# Substitutions in a minibinder against a YbhB/YbcL family protein

The target was a YbhB/YbcL family Raf kinase inhibitor-like protein from Hyphomicrobiales.

Target sequence: MTFSLKSSAFGDGGRIPAKYTPDEDDLSPPLEWSDPPVGTKSFALVVEDPDAPSGTFHHWGLYNIMGERTLLPEGIGHGAKTNAKTNAKTSAKTKTERLGKGINDFGEPRYHGPAPPKGHGTHHYHFKLAALDVESLSRAPEMSVADIWKSAEKHMLGQAELIGIYSR

Starting binder sequence: QEEEEEVPMDFDSPEFIEFMERLEKEAKDFSPTMRRLALKLLEELERIEAKYGPGVVKVSLRIYKQYMYFKAQLQ

Folding the sequences together gives this model.
């Protein structure tokens, strides 16, 4: 079986609903995956647009996703700086998962969805999920999304990709 | 770690001056999220100009990417 990444909100190569863009709520889309490589201990996720005017634009980066996960629910990509509910470590009764959040190219540690310039045609948003043989990546203050992927490559057992499209 | 790059930007150029004026004026018509991000960029560019300008200033790649992203919005 092949390590694969899907969304219940759009198909591979399909349009990302406006709900997951600044045109509406700007929520991170729901993601789910199956068949990670044997030995997977954690995941890292990045979202990037290689069609942006200045080259690849990074929209989201998430790391230290526990190896037991098979999904990320809709909206998990909101930043941690807004309330106590954004950090799962605050639950005394649950296994602690402290998600690492990358600084996107808007300079924020959260998801921001597609906002391609009007008239620039269809942009392709690559959701890239790395399965890693370590439980955690080393944290650095304000790690960029590109840094997350670079760090993940050193521990990668496999990769899955989902492409969404959007235009304005 | 990704190599950090700096990009020269000419804060005295007509293109930059027009960008600052147009973005401030047109951001009111953006979605709430894009408006907030646009105003954040304007504040940062004003801060950079106040500290290092006028003229050609090296800015971070991240700032340059944001500049290009919003400049394209204003076509």
């Amino acid at each position: 079986m092949t390590f694969s990444l899907k969304s219940s909100a759009f198909g591979d190569g399909g349009r990302i609903p406006a709900k997951y863009t600044p045109d509406e709520d700007d929520l991170s889309p729901p993601l789910e995956w199956s068949d990670p490589p044997v030995g997977t201990k954690s995941f890292a996720l990045v979202v990037e647009d290689p069609d942006a005017p200045s080259g690849t634009f990074h929209h989201w980066g998430l790391y230290n996703i526990m190896g037991e996960r098979t999904l990320l629910p809709e909206g998990i990509g909101h930043g941690a700086k807004t309330n106590a509910k954004t950090n799962a470590k605050t639950s005394a009764k649950t296994k602690t998962e402290r998600l690492g959040k990358g600084i996107n190219d808007f300079g924020e540690p959260r998801y921001h969805g597609p906002a391609p310039p009007k008239g620039h045609g269809t942009h392709h948003y690559h959701f890239k999920l790395a399965a890693l043989d370590v439980e955690s990546l080393s944290r650095a203050p304000e790690m960029s999304v590109a840094d997350i992927w670079k760090s993940a490559e050193k521990h990668m057992l496999g990769q899955a990709e989902l492409i969404g499209i959007y235009s304005r | 770690q990704e190599e950090e790059e700096e990009v020269p930007m000419d804060f005295d150029s007509p293109e930059f001056i027009e960008f600052m004026e147009r973005l401030e004026k047109e951001a009111k018509d953006f979605s709430p999220t894009m408006r907030r991000l646009a105003l954040k960029l304007l504040e940062e560019l004003e801060r950079i100009e106040a500290k290092y300008g006028p003229g050609v200033v090296k800015v971070s790649l991240r700032i340059y990417k944001q500049y290009m992203y919003f400049k394209a919005q204003l076509q």

All structures were modeled, and every effect on binding is a computed estimate that has not been tested by experiment.

## 1. E2Y, D12S and K51E

This mutant scored above the starting binder and became the template, the design on which further substitutions were made. In the N-terminal loop, E2 had rested against target A146, whereas Y2 only grazed target D147. Positions 12 (loop) and 51 (helix 2) had no persistent target contact before or after. The contacts did not explain the gain.

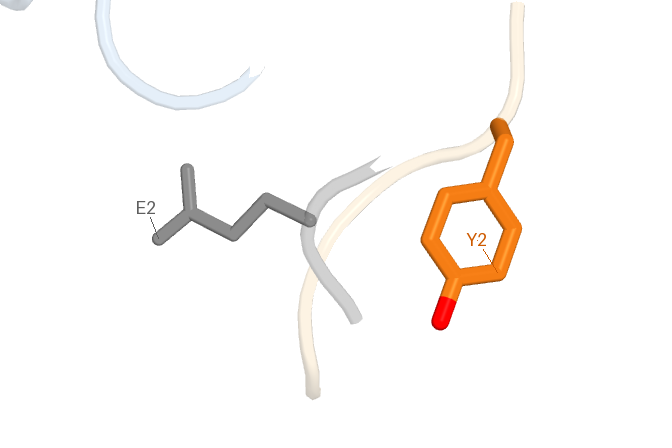
E2Y with the old binder overlaid on the new pose, in the close-up colors of gray for old side chains, orange for new and blue for target residues (none near enough to draw here). In every panel, a dashed line is a polar contact in that particular model; some don't hold up in repeat predictions, and the text doesn't count them.

## 2. S31H, R62A and A72Q

These substitutions gave a large predicted loss. Loop residue S31 had hydrogen-bonded to the backbone of target P22; H31 instead lay against target D23. In helix 3, R62A removed packing with target I103 and a hydrogen bond to the target N104 backbone, and left little contact with target D105. Q72 added target P53 and H120 to the existing P117 contact, which apparently could not compensate.

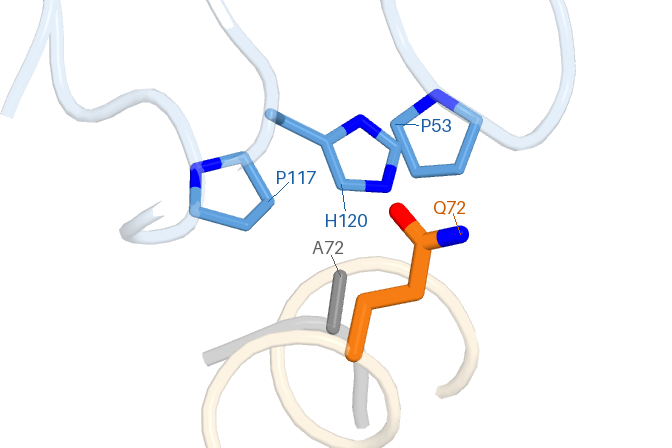
A72Q with target P53, P117 and H120.

## 3. K40Q and Q73E

The pair scored far below the template, and no binding pose was reliably modeled. In helix 2, K40 had formed a salt bridge with target E108 and hydrogen bonds to the target backbone at F106 and G107. In helix 3, Q73 had hydrogen-bonded to target R168 and the target A115 backbone. Glutamine lacks lysine's charge, and glutamate cannot donate a hydrogen bond as an amide can, so either change may have contributed.

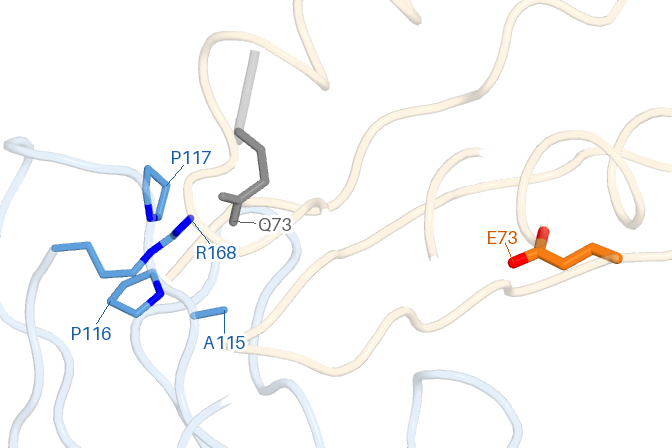
Q73E overlaid on the template pose, with target A115, P116, P117 and R168.

## 4. S31V, M68A and Q73E

This combination was predicted to destabilize the complex severely, leaving its arrangement uncertain. Valine lacked the hydroxyl with which S31 could bond to target P22, and alanine shortened the helix 3 side chain that had met target S54. Q73E had now appeared in two large losses, though never alone.

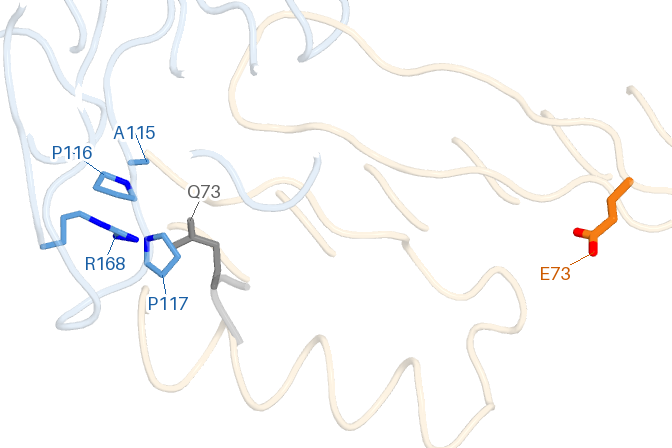
Q73E placed on the template pose, beside target A115, P116, P117 and R168.

## 5. E5M and Y69F

Together these gave a predicted gain, and the mutant became the template. In helix 3, F69 kept the tyrosine's packing with target F57, F106 and A115 but gave up its hydrogen bond to the A115 backbone. This suggested that the ring mattered more than the hydroxyl on this nonpolar patch. Binder K65 also gained contact with target S54. Loop position 5 stayed off the interface, although a contribution from it could not be excluded.

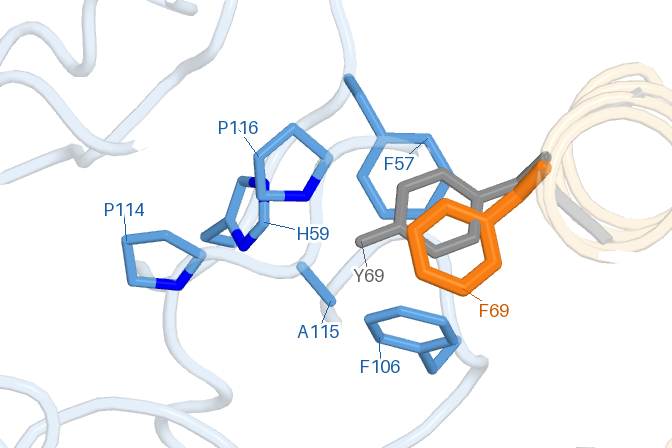
Y69F with target F57, H59, F106, P114, A115 and P116.

## 6. M34L, E44N and P54A

The mutant scored far below the template and yielded no dependable pose. Only M34, in helix 2, had contacted the target, at P22 and A115. Branched leucine may have fitted there less well than flexible methionine, but E44N (helix 2) or P54A (loop) could also have disturbed the binder's fold.

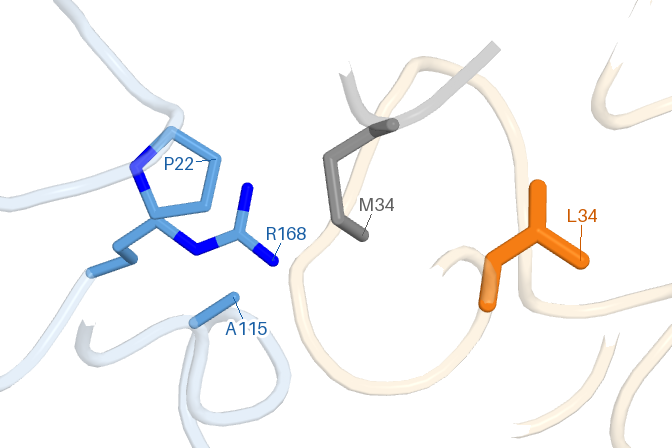
M34L overlaid on the template pose, with target P22, A115 and R168.

## 7. R36W and K40D

A large predicted loss followed these helix 2 substitutions. R36 and K40 had both formed salt bridges with target E108. W36 merely brushed that residue, and D40 made no lasting contact, also losing the hydrogen bond to the target F106 backbone. Replacing two positive charges with a neutral and a negative side chain probably suited this acidic site poorly, even though it removed the like-charge pairing of R36 with target R110.

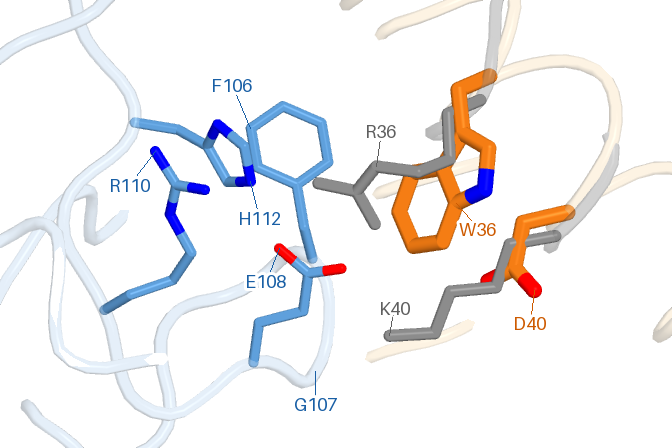
R36W and K40D with target F106, G107, E108, R110 and H112.

## 8. S31D, R36V and M68S

These changes were predicted to destabilize the complex strongly. D31 still touched target P22 but lost the hydrogen bond and brought a negative charge near target D23. V36 no longer reached target E108, and S68 only skimmed target P53 and S54. The contacts of binder T33 with target P22 and binder K65 with target S54 also disappeared, suggesting a broadly loosened interface.

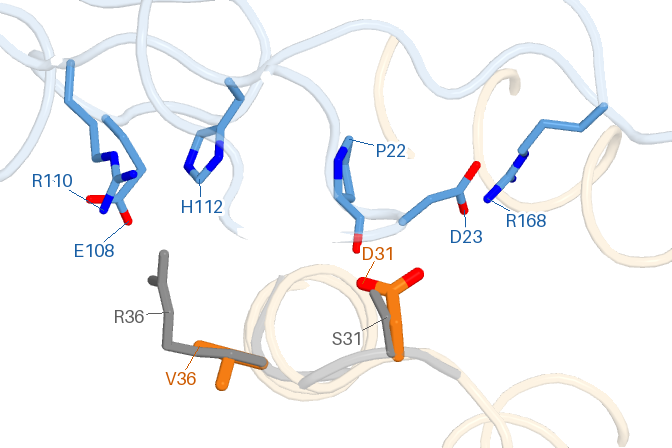
S31D and R36V with target P22, D23, E108, R110, H112 and R168.

## 9. T33K, F69M and A72W

This mutant scored far below the template and could not be placed reliably. T33 (helix 2) and A72 (helix 3) had sat against target P22 and P117, respectively. Much larger side chains may have crowded these prolines, while F69M removed the ring from the nonpolar patch.

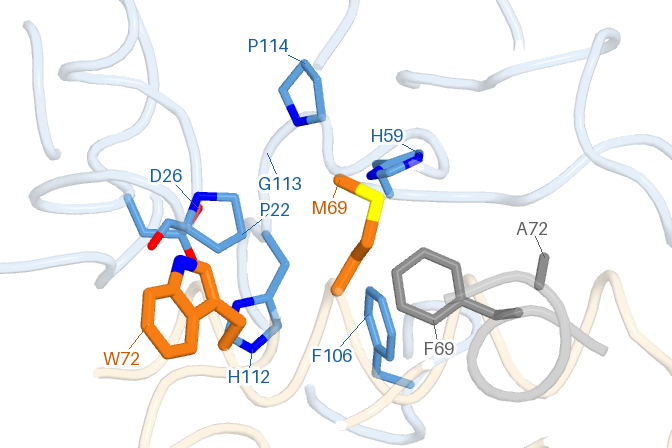
F69M and A72W overlaid on the template pose, with target P22, D26, H59, F106, H112, G113 and P114.

## 10. Y2E, R35Q and V57I

The mutant scored about level with the template, which was retained. Y2 had only lightly touched target S144, A146, D147 and K150, and the restored glutamate settled against A146. Binder positions 35 (helix 2) and 57 (a strand) stayed off the interface, while binder R62 gained a hydrogen bond to the target N104 backbone. The loosely placed tyrosine seemed to contribute little in this template.

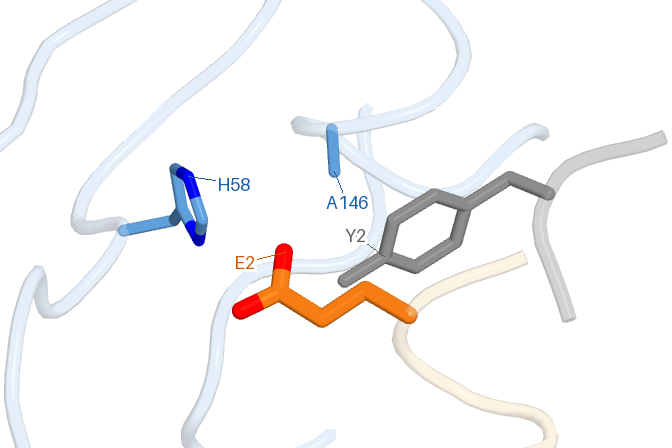
Y2E with the old binder overlaid on the new pose, near target H58 and A146.

## 11. Q1S, M5I and E24K

These substitutions were predicted to stabilize the complex and were carried forward as the new template. Residue 1 traded a glancing contact with target K150 for one with target D147, and positions 5 and 24 (helix 1) did not engage the target. The main differences lay elsewhere: binder Y2 now nestled against target H58 and hydrogen-bonded to target D105, and binder R62 bonded to the target I103 backbone, although binder K65 lost packing with D105. The substitutions may have helped indirectly by repositioning the N-terminal loop.

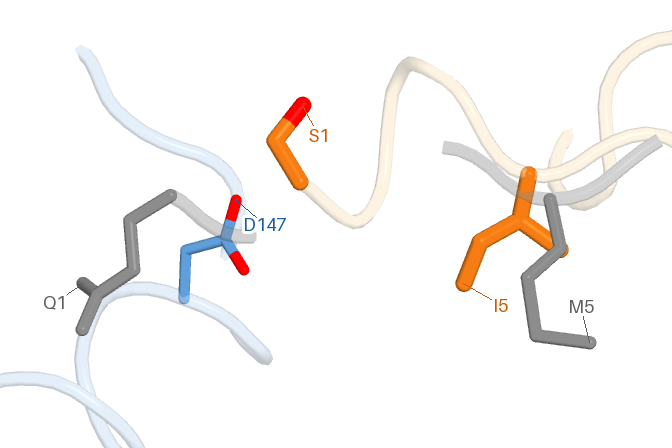
Q1S and M5I with the old binder overlaid on the new pose, near target D147.

## 12. L37Y and F69E

The pair produced a large predicted loss, with no trustworthy pose. L37, in helix 2, had lain against target F106 and H112, and F69 had also met F106. Tyrosine may have been too bulky at 37, and burying a glutamate among target F57, F106 and A115 would be expected to be costly.

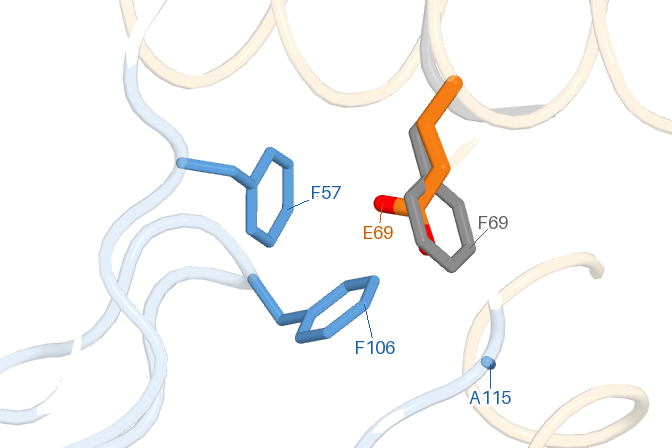
F69E overlaid on the template pose, with target F57, F106 and A115.

## 13. L37K, A72I and Q73L

This mutant scored far below the template. K37 kept leucine's contacts and added a salt bridge with target E108, but lay near the positive target R110. I72 reached target P53 and H120 as well as P117, whereas L73 lost both glutamine hydrogen bonds. Binder S31 and T33 also detached from target P22, and binder M34 from target A115. The new contacts apparently did not offset these losses.

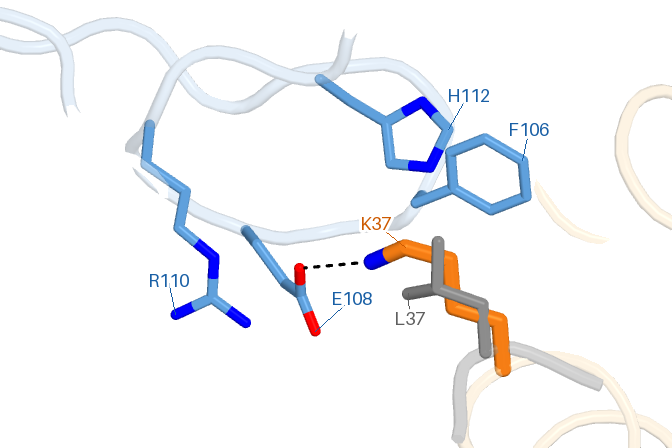
L37K with target F106, E108, R110 and H112.

## 14. Y2F and F70L

These substitutions were predicted to destabilize the complex greatly. Y2 had contacted target H58, D105, S144 and A146, hydrogen-bonding to D105 and, through its backbone, to D147. F2 retained only A146, suggesting that the hydroxyl had helped seat the ring. In helix 3, L70 lost the phenylalanine's contact with target F106. Binder R62, Q66 and M68 also shed contacts, despite new packing by R62 and K65, so the loss could not be assigned to one site.

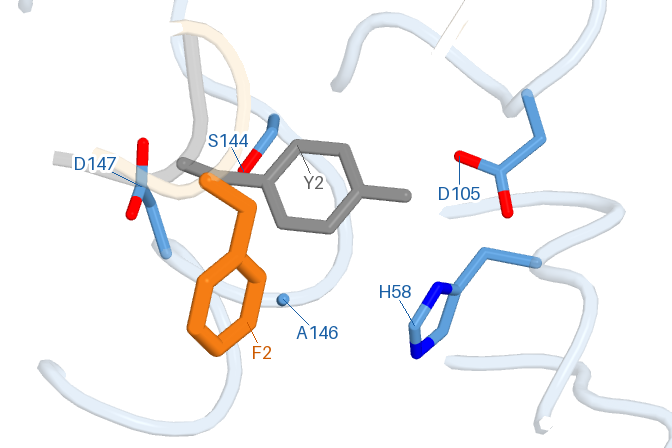
Y2F with target H58, D105, S144, A146 and D147.

## 15. S1G, Y2L and F69H

The mutant scored below the template. G1, like serine, only grazed target D147. L2 lost the tyrosine's hydrogen bonds and most of its packing. H69 kept target F106 and A115 but not F57, perhaps because its ring was smaller and more polar. Added contacts from binder M34, K40 and K65 seemingly did not make up the difference.

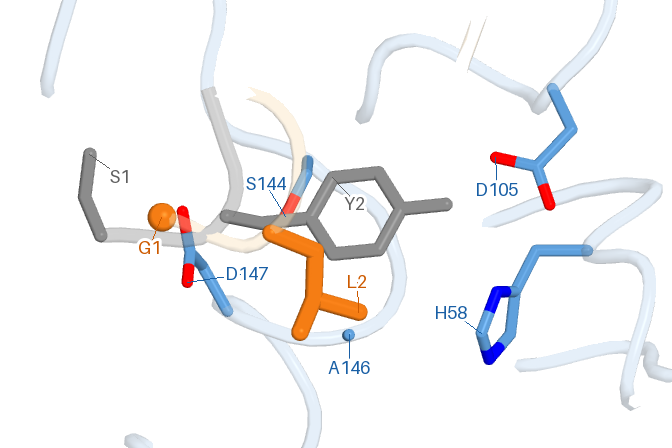
Y2L and S1G with target H58, D105, S144, A146 and D147.

## 16. Y2Q, E3R and K40M

These changes gave a predicted loss. Q2 made only fleeting contact with target D147 and K150, and loop residue R3 lost the glutamate's slight contact with target I103 and S144. M40 lay against target E108 but could form neither lysine's salt bridge nor its hydrogen bond to the target F106 backbone. As with Y2F and Y2L, binder R62 no longer bonded to target I103.

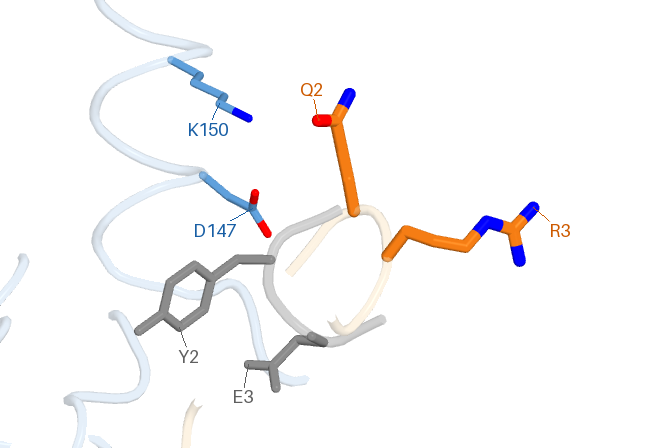
Y2Q and E3R with the old binder overlaid on the new pose, near target D147 and K150.

## 17. S1Y, R36L and F69H

This combination scored below the template. Y1 stayed marginal beside target D147, L36 gave up the salt bridge with target E108, and H69 again missed target F57. The latter two changes were the likelier causes.

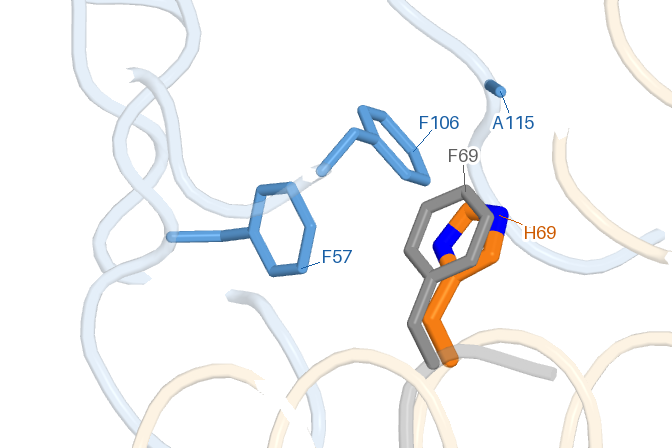
F69H with target F57, F106 and A115.

## 18. M34K and Q73W

The outcome of this pair was a large predicted loss. K34 kept target P22 and formed a salt bridge with target D23, but left target A115 and approached the like-charged target R168. W73 preserved the hydrogen bond to the A115 backbone but only rested against R168. Binder F69 and F70 lost target F57 and F106, respectively, suggesting that the aromatic core had been displaced.

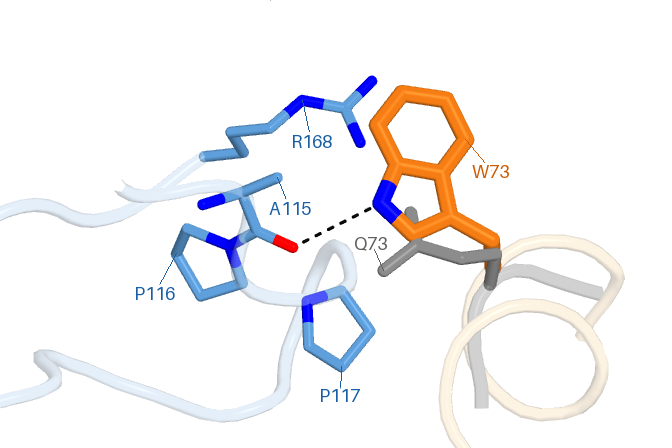
Q73W with target A115, P116, P117 and R168.

## Final design and interface preferences

The best design was mutant 11, which carried Q1S, E2Y, E5I, D12S, E24K, K51E and Y69F. It scored far above the starting binder, and its interface was modeled with confidence.

Final binder sequence: SYEEIEVPMDFSSPEFIEFMERLKKEAKDFSPTMRRLALKLLEELERIEAEYGPGVVKVSLRIYKQYMFFKAQLQ

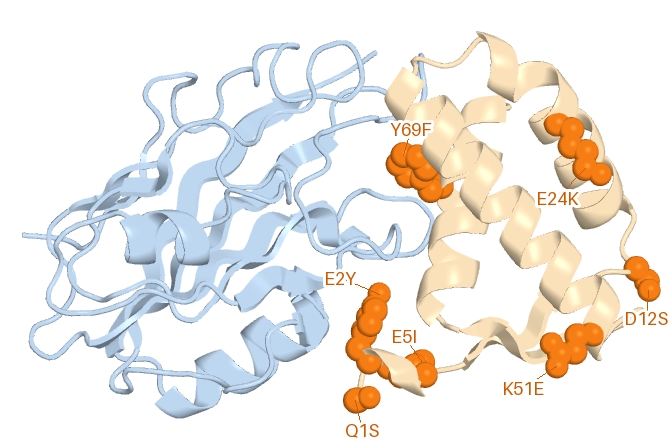
The final complex, with the target in pale blue, the binder in pale orange and side chains differing from the start as orange spheres.

Because substitutions were always combined, preferences at single positions were inferred. The predictions favored a nonpolar core of binder L37, F69 and F70 around target F106, with phenylalanine at 69 also reaching target F57. Beside it, they favored positive side chains at binder 36 and 40 for target E108, and binder R62 along target I103 to D105. Binder K65 and Q66 also bonded to the target around D105 but were never varied.

At the edges, the predictions favored binder S31, T33 and M34 at target P22, binder M68 at target P53 and S54, a small residue at binder 72 against target P117, and glutamine at binder 73 for target A115 and R168. Tyrosine was favored at binder 2 once it was seated by target H58 and D105.

The changes to avoid, by these predictions, were charged or polar residues in the core, loss of the positive charges facing target E108, added bulk at binder 72, and replacement of the hydrogen-bonding side chains at binder 31 and 73.